The site on the chi subunit of alphaproteobacterial DNA polymerase III poses a mixed chemical problem. A tryptophan and a phenylalanine lie among arginines and acidic side chains, on a surface built partly from loops, so a binder meets greasy rings and both signs of charge at once.

Target sequence: MARVDFYHLTRDSAEAALAMLAGKALGAGQRMMVVSADPAQRSAISRRLWEAPGFLANGEAGGEDDARQPVLIGDAPGAANAAAIVALADGQWRDEALDFDRALLLFNEATIADARSCWRALGQQEKVERHYWSQDSSGRWREGP

Starting minibinder, 63 residues: MTRKEAKKESKKLIRKLKKLIVYAEGEVSDEALAALRKIEKGEFTEELVEELREVIADFEAML

Here is the predicted structure of the unmutated complex.
């Protein structure tokens, strides 16, 4: 059973949401793989994680330290750090995300149509559990609209 | 030490601390977090530089 969490970015940037999500994951002893096709976004995420209150250690995939990274950042899904969680930060679904215990799809107005299509497609798969997350007026994340 | 000098030295020490934190697979002490929060606030002083040096030395002693 794979779990896929859809995070609807209405107030937070993907970087801000990932700082919160990675903070929770690392606090629970779990590791994360963060994926974006955009090198500028990968850089911005790395900076935001190091600036988070927990000083969330991370690095670009393909280095000598991959196996040690609590958060690994790259342009494709991978488990070199033994991540149980993959976060798709650019709103683009990747089927390899289903190889992880939990996948996080972060999407905004520009990618919402693709996210809706992904939601429907995954709903046809018996082994996939889908969850939707949105932000209230104070910016707090909650399950449901 | 001037604020400009403290900022420059702190940036050097932070790069070293990041490497140590990665080596420790992300473990960060409360003392390290406290020093890093001062940097986020722009508090670049000789006292912060010495605090960072102490955190790094403690980390290295644990290796």
């Amino acid at each position: 059973m794979a779990r896929v969490d859809f995070y609807h970015l209405t107030r937070d940037s993907a970087e801000a949401a990932l700082a919160m999500l990675a903070g929770k994951a690392l606090g629970a002893g779990q590791r994360m793989m963060v994926v974006s096709a955009d090198p500028a976004q990968r850089s911005a995420i790395s900076r935001r994680l190091w600036e988070a209150p927990g000083f969330l250690a991370n690095g670009e995939a393909g280095g000598e330290d991959d196996a040690r990274q609590p958060v690994l950042i790259g342009d494709a899904p991978g488990a070199a750090n033994a991540a149980a969680i993959v976060a798709l930060a650019d709103g683009q679904w990747r089927d390899e995300a289903l190889d992880f215990d939990r996948a996080l799809l972060l999407f905004n107005e520009a990618t919402i149509a693709d996210a809706r299509s992904c939601w429907r497609a995954l709903g046809q798969q018996e082994k996939v559990e889908r969850h939707y997350w949105s932000q209230d007026s104070s910016g707090r994340w909650r399950e449901g609209p | 030490m001037t604020r400009k000098e403290a900022k420059k030295e702190s940036k050097k020490l932070i790069r070293k601390l990041k490497k140590l934190i990665v080596y420790a697979e992300g473990e960060v002490s409360d003392e390290a977090l406290a020093a890093l929060r001062k940097i986020e606030k722009g508090e670049f002083t000789e006292e912060l530089v010495e605090e960072l040096r102490e955190v790094i030395a403690d980390f290295e002693a644990m290796l």

Every structure and binding outcome here was computed, and none was measured.

At the start, the binder's first helix set Lys18 against target Trp50 and Phe55, Ile21 against target Phe55, Val22 against target Trp50, Asp65 and Gln69, and Tyr23 against target Arg68. In the following loop, Glu25 formed a salt bridge with target Arg31. The second helix laid Leu33 on target Gly54 and Leu36 on target Phe55. Below, residues are the binder's unless assigned to the target, and the parent is the best design up to that point.

## Mutant 1

The pair p.Lys18Arg + p.Tyr23Lys was likely an improvement, and it became the parent. Arg18 kept target Trp50 but left Phe55, while Lys23 only grazed target Arg68, where the tyrosine had rested. Ile21 shifted from target Phe55 to Trp50, and Leu33 took up target Phe55. A flat guanidinium group may suit the indole ring, but neither edit was tested alone.

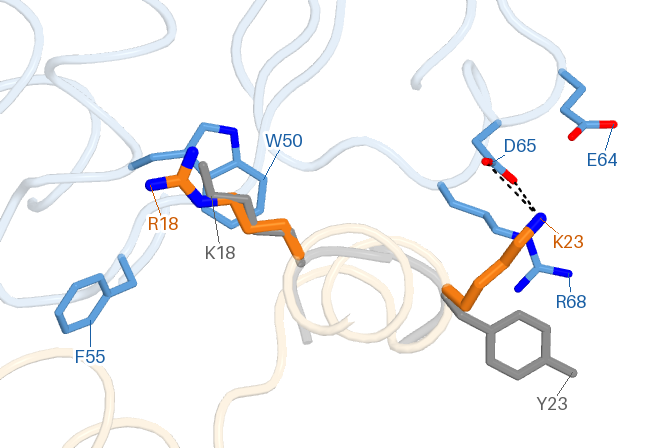
The p.Lys18Arg + p.Tyr23Lys sites, with old side chains gray, new ones orange, and target Trp50, Phe55, Glu64, Asp65 and Arg68 blue. Only one of the repeated predictions is pictured each time, with dashes for its possible hydrogen bonds; the text follows the consensus of the predictions, so the two can differ.

## Mutant 2

My guess from the models is that p.Val22Ala greatly weakened binding. Val22 had nestled against target Trp50, Asp65 and Gln69, whereas the alanine mutant could not be placed reliably. Removing two methyl groups probably left that space underfilled.

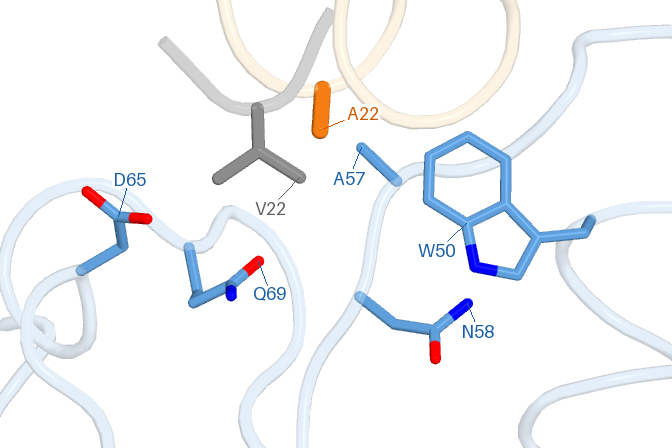
The p.Val22Ala edit on the parent's pose, near target Trp50, Asp65 and Gln69.

## Mutant 3

With p.Leu36Phe in place, the binder was predicted to underperform the parent. The new ring still met target Phe55, as Ile21 and Val28 now did, while Leu33 slid from that residue to target Gly54. The extra bulk seems to have rearranged the packing unfavorably despite the added contacts.

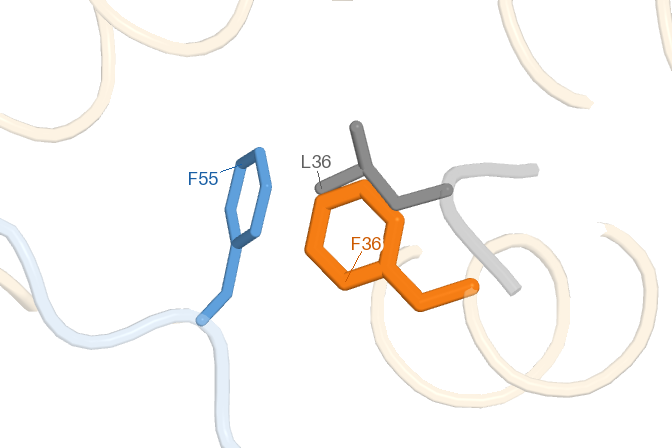
The p.Leu36Phe edit beside target Phe55.

## Mutant 4

Modeling suggested that, upon p.Glu25Gln, the binder lost much of its affinity. Glu25 had paired with target Arg31 and leaned on target Arg68, but glutamine gave no trustworthy complex. Since the amide is nearly the same size as the acid, the missing charge is the likely cause.

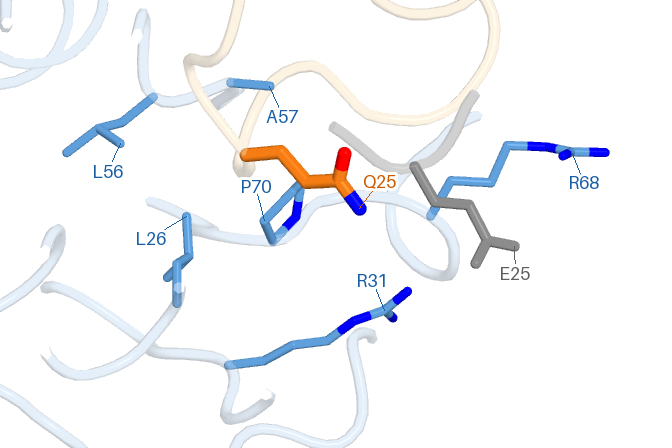
The p.Glu25Gln edit on the parent's pose, near target Arg31, Arg68 and Pro70.

## Mutant 5

Once p.Leu33Phe + p.Leu36Phe was made, the predicted interaction was badly undermined. Both second-helix leucines had touched target Phe55, and the mutant found no convincing placement. Two rings may have crowded that spot, although the effect of Phe33 alone is unknown.

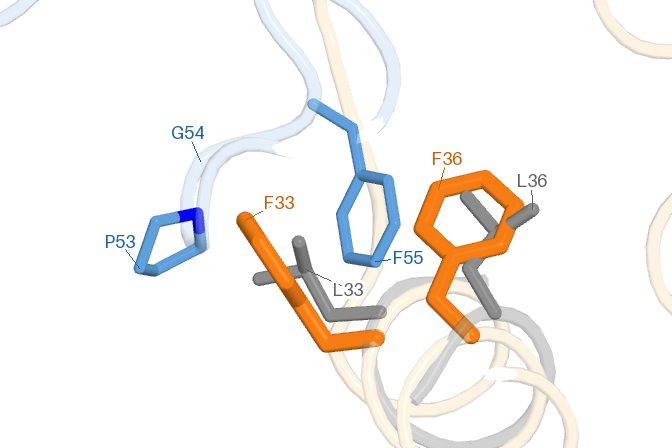
The p.Leu33Phe + p.Leu36Phe edits on the parent's pose, near target Pro53, Gly54 and Phe55.

## Mutant 6

The pair p.Glu25Trp + p.Arg37Tyr was likely a major setback. Trp25 still lay against target Arg68 but could not form the salt bridge to target Arg31. On the second helix, Tyr37 met target Phe55 as the arginine had. I suspect the lost ion pair, though the tyrosine may share the blame.

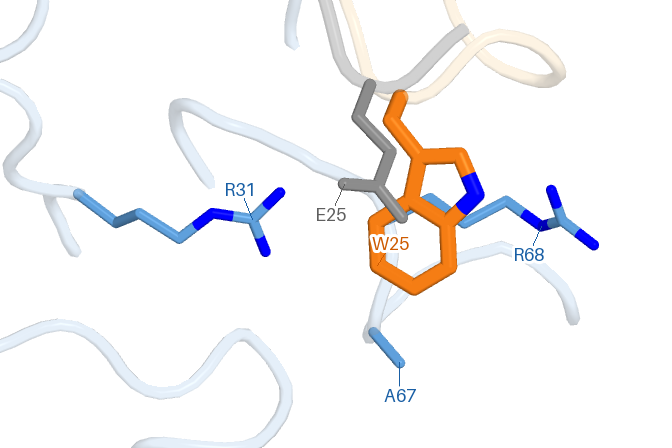
The p.Glu25Trp edit beside target Arg31, Ala67 and Arg68.

## Mutant 7

My reading of the prediction is that p.Glu40Ala sharply weakened binding. Glu40, on the second helix, had only brushed target Glu51 and Phe55, yet alanine left the binding mode uncertain. Such faint contacts do not explain so large a loss.

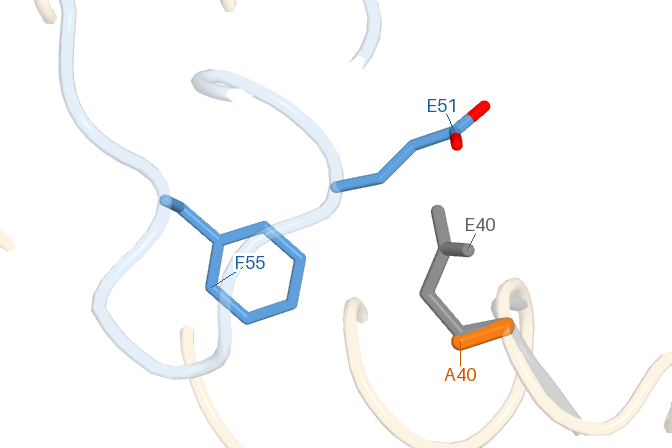
The p.Glu40Ala edit on the parent's pose, near target Glu51 and Phe55.

## Mutant 8

Carrying p.Val22Ile + p.Glu40Asp, the modeled binder fell far short of the parent and had no dependable pose. Isoleucine added a carbon where valine had fitted against target Trp50, Asp65 and Gln69, and aspartate shortened the acid near target Glu51 and Phe55. Both edits look conservative, and either could have been responsible.

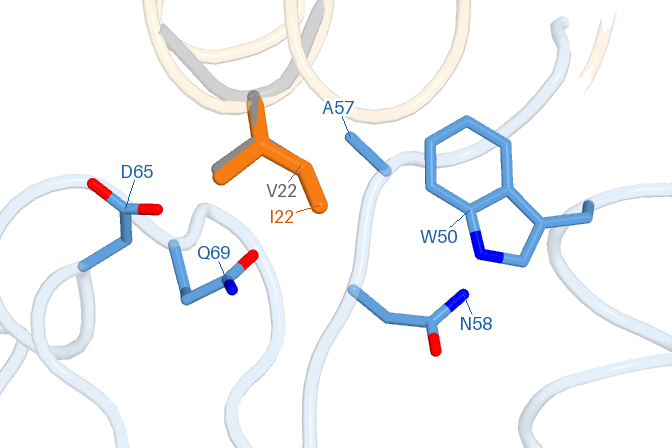
The p.Val22Ile edit on the parent's pose, near target Trp50, Asp65 and Gln69.

## Mutant 9

Modeling suggested that, upon p.Leu33Lys, the binder gained a great deal of affinity, and this mutant became the parent. Lys33 lay against target Phe55, as leucine had. Lysine's methylenes can cover a ring while its amine stays in water, which might suit an interface edge, but the unchanged contact does not account for the gain.

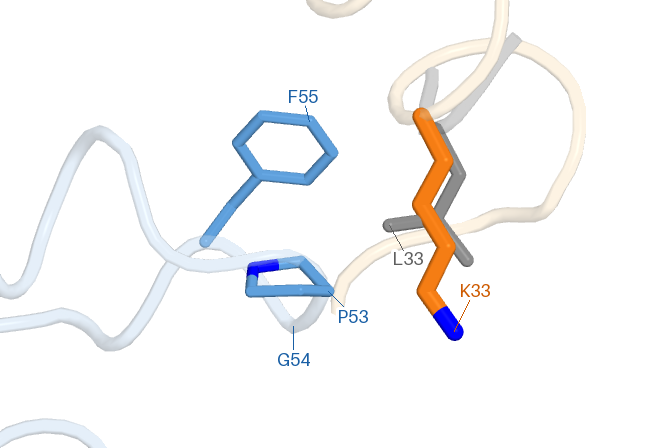
The p.Leu33Lys edit beside target Pro53, Gly54 and Phe55.

## Mutant 10

The pair p.Arg18Val + p.Glu40Asn was likely a severe setback. In the parent, Arg18 rested on target Trp50, and Glu40 now sat against target Glu51 and Phe55. The mutant could not be positioned with confidence. Valine lacks arginine's reach and both edits removed a charge, so the cause cannot be pinned on either.

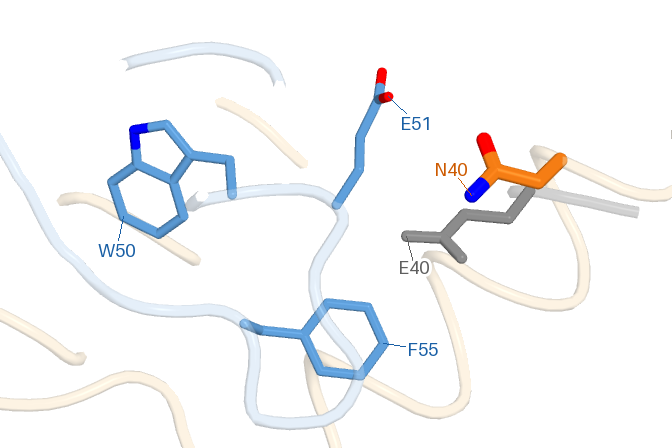
The p.Glu40Asn edit on the parent's pose, near target Trp50, Glu51 and Phe55.

## Mutant 11

From the models, I would guess that p.Arg18Met weakened binding considerably. Arginine had covered target Trp50, and methionine yielded no reliable complex. Because methionine is long and flexible but neutral, the result suggests that positive charge mattered here, perhaps through a cation–π interaction.

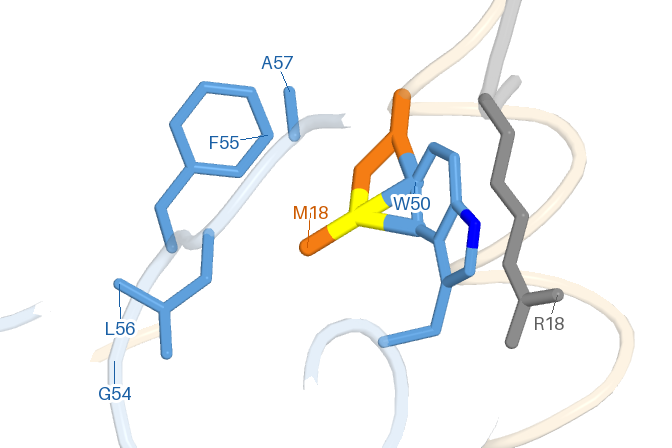
The p.Arg18Met edit beside target Trp50, Gly54 and Phe55.

## Mutant 12

With p.Ile14Leu in place, the binder was predicted to outperform the parent, and the edit was carried forward. Neither side chain at this first-helix position touched the target consistently, so contacts offer no explanation. Leucine generally suits a helix better than β-branched isoleucine and may have steadied the one bearing Arg18 and Val22.

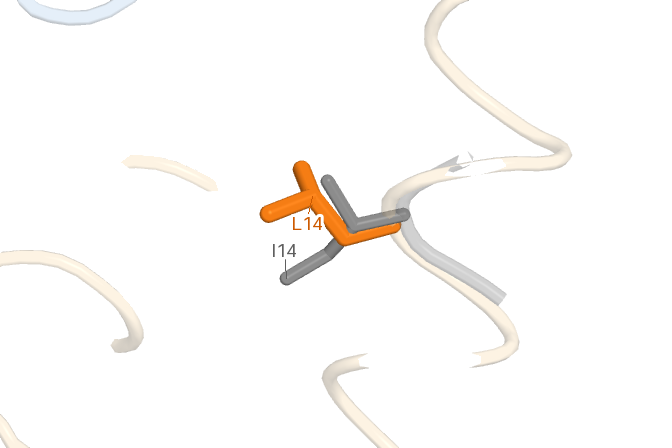
The p.Ile14Leu edit, with no target residue near enough to draw.

## Mutant 13

Upon p.Glu25Lys, the binder lost much of its modeled affinity. The bridge to target Arg31 and the packing on target Arg68 gave way to a glancing contact with target Pro70. Val22 picked up target Arg68, while Lys23 lost a backbone hydrogen bond to it. A cation presumably sat poorly near two arginines.

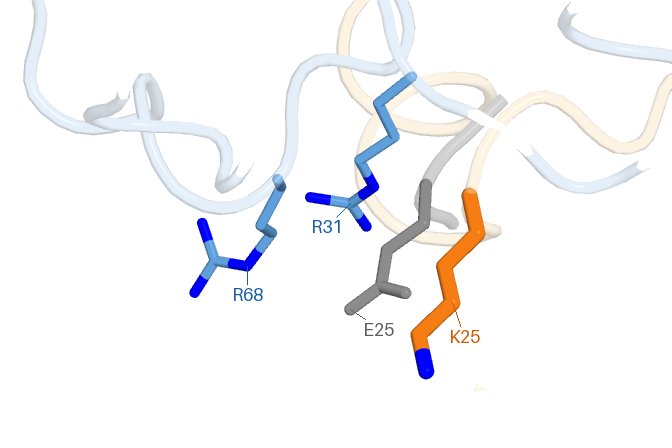
The p.Glu25Lys edit beside target Arg31 and Arg68.

## Mutant 14

Once p.Val22Phe + p.Val28Tyr was made, the computed interaction was severely undermined, and no credible pose emerged. Val22 had fitted against target Trp50, Asp65 and Gln69, while Val28, in the loop, had skimmed target Gly54 and Phe55. A ring may overfill the space at 22, though Tyr28 could also have interfered.

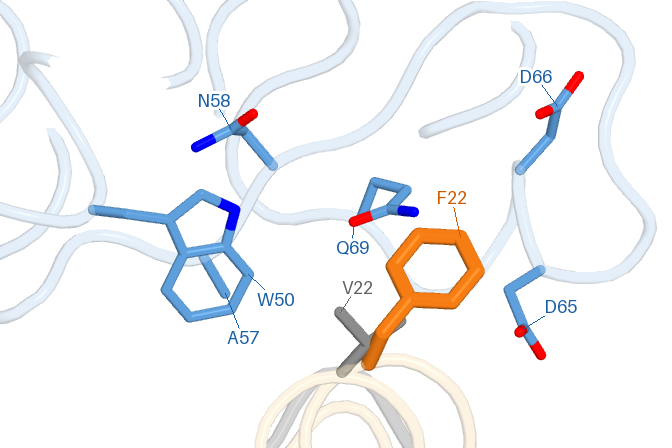
The p.Val22Phe edit on the parent's pose, near target Trp50, Asp65 and Gln69.

## Mutant 15

The pair p.Leu36Val + p.Glu40Leu was likely a large step backward. Val36 still reached target Phe55, but Leu40 kept only target Glu51, and Arg37 also came away from target Phe55. Thinner coverage of that ring by the second helix is a plausible cause, as is the loss of the acid.

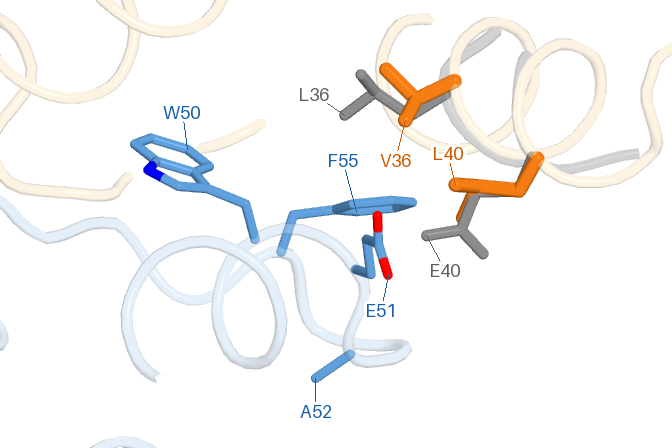
The p.Leu36Val + p.Glu40Leu edits beside target Trp50, Glu51 and Phe55.

## Mutant 16

My guess is that p.Lys33Phe + p.Leu36Tyr drastically weakened binding, going by the prediction. Lys33 and Leu36 had both lain on target Phe55, and their replacements left the binder without a well-defined placement. As in mutant 5, two rigid rings probably fitted this patch less well than aliphatic chains.

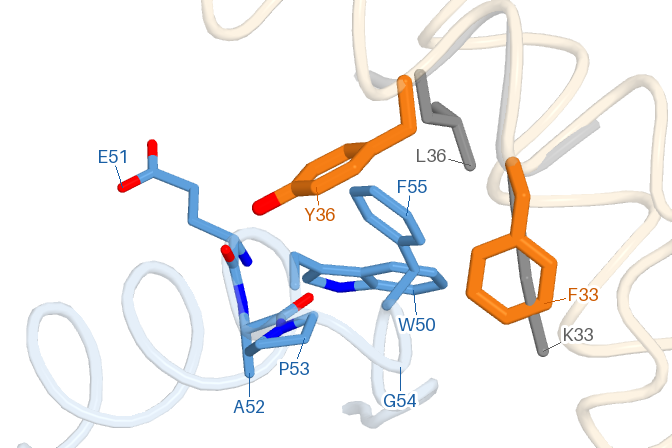
The p.Lys33Phe + p.Leu36Tyr edits on the parent's pose, near target Pro53, Gly54 and Phe55.

## Mutant 17

With p.Lys33Met + p.Phe59Tyr in place, the modeled binder outperformed the parent and replaced it. Met33 kept the contact with target Phe55, while Lys23 lost its backbone hydrogen bond to target Arg68. Position 59, on the third helix, had no lasting target contact before or after. Methionine, unbranched like lysine, may mold well to the ring, but the gain could also have come indirectly from Tyr59.

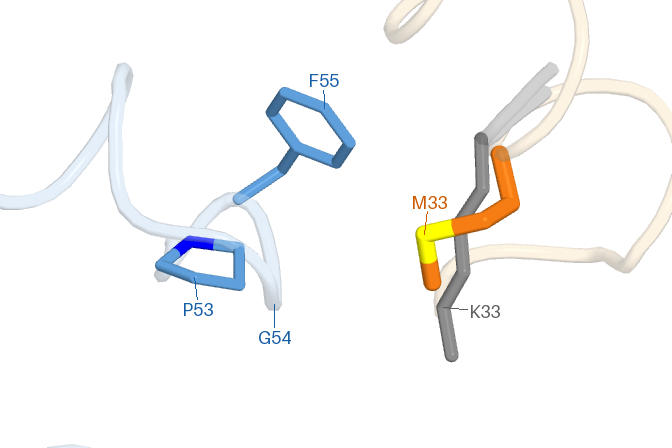
The p.Lys33Met edit beside target Pro53, Gly54 and Phe55.

## Mutant 18

Modeling suggested that p.Glu25Gly cost the binder a great deal of affinity. Glycine made only passing contact with target Arg68 and Pro70, and the salt bridge to target Arg31 was gone. The loop may have loosened too, but the missing carboxylate was common to every replacement here.

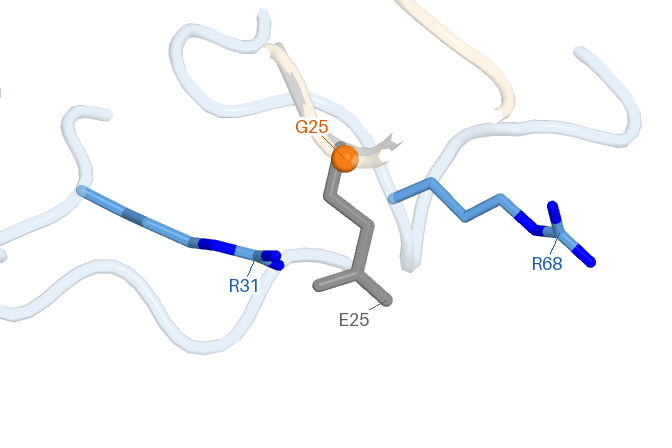
The p.Glu25Gly edit beside target Arg31 and Arg68.

## Mutant 19

Once p.Arg18Trp was made, the predicted interaction was heavily undermined. Arginine had lain on target Trp50, whereas the tryptophan mutant could not be seated convincingly. A large neutral ring was apparently no substitute for a flexible cation.

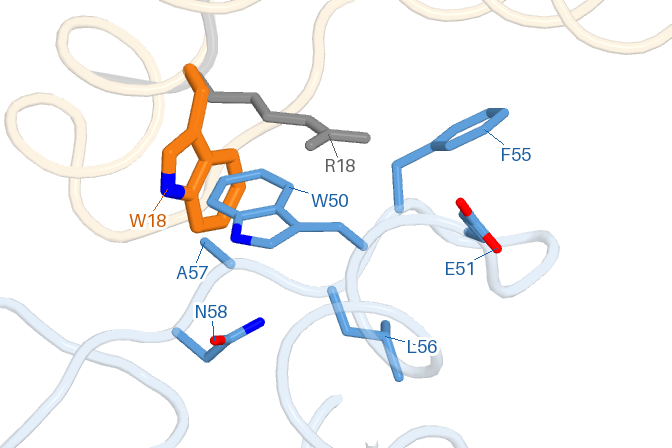
The p.Arg18Trp edit on the parent's pose, near target Trp50, Glu51 and Phe55.

## The resulting design

The best design was mutant 17, predicted to be far better than the start, from which it differed by p.Ile14Leu + p.Lys18Arg + p.Tyr23Lys + p.Leu33Met + p.Phe59Tyr.

Final sequence: MTRKEAKKESKKLLRKLRKLIVKAEGEVSDEAMAALRKIEKGEFTEELVEELREVIADYEAML

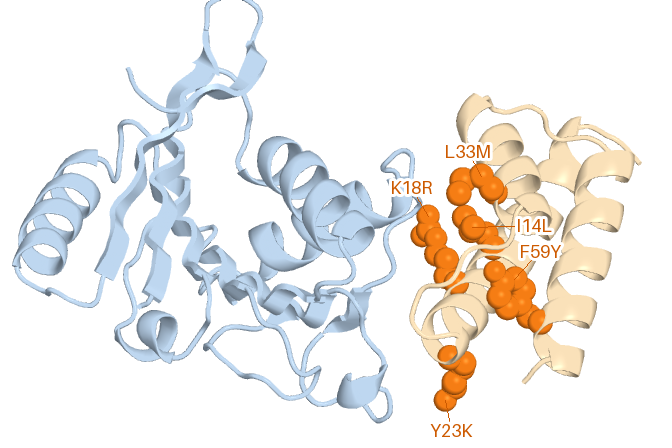
The whole final complex, with the target pale blue, the binder pale orange and side chains that differ from the start as orange spheres.

In its confidently predicted interface, Arg18, Ile21 and Val22 gathered on target Trp50, while Met33, Leu36 and Arg37 covered target Phe55. Glu25 paired with target Arg31. Lys23 formed salt bridges with target Glu64 and Asp65, although it also lay near the like charge of target Arg68.

The predictions favor a long cation at 18 against target Trp50, a valine-sized side chain at 22, and glutamate at 25 facing the target's arginines. Around target Phe55, they favor leucine at 36 and a flexible, unbranched chain such as methionine or lysine at 33. They also support glutamate at 40 and leucine at 14, for reasons the contacts leave unclear, while Lys23 and Tyr59 were only tested alongside other edits. They argue against neutral residues at 18, shrinking or probably enlarging 22, removing or reversing the charge at 25, and answering the target's phenylalanine with a ring at 36, alone or with another at 33.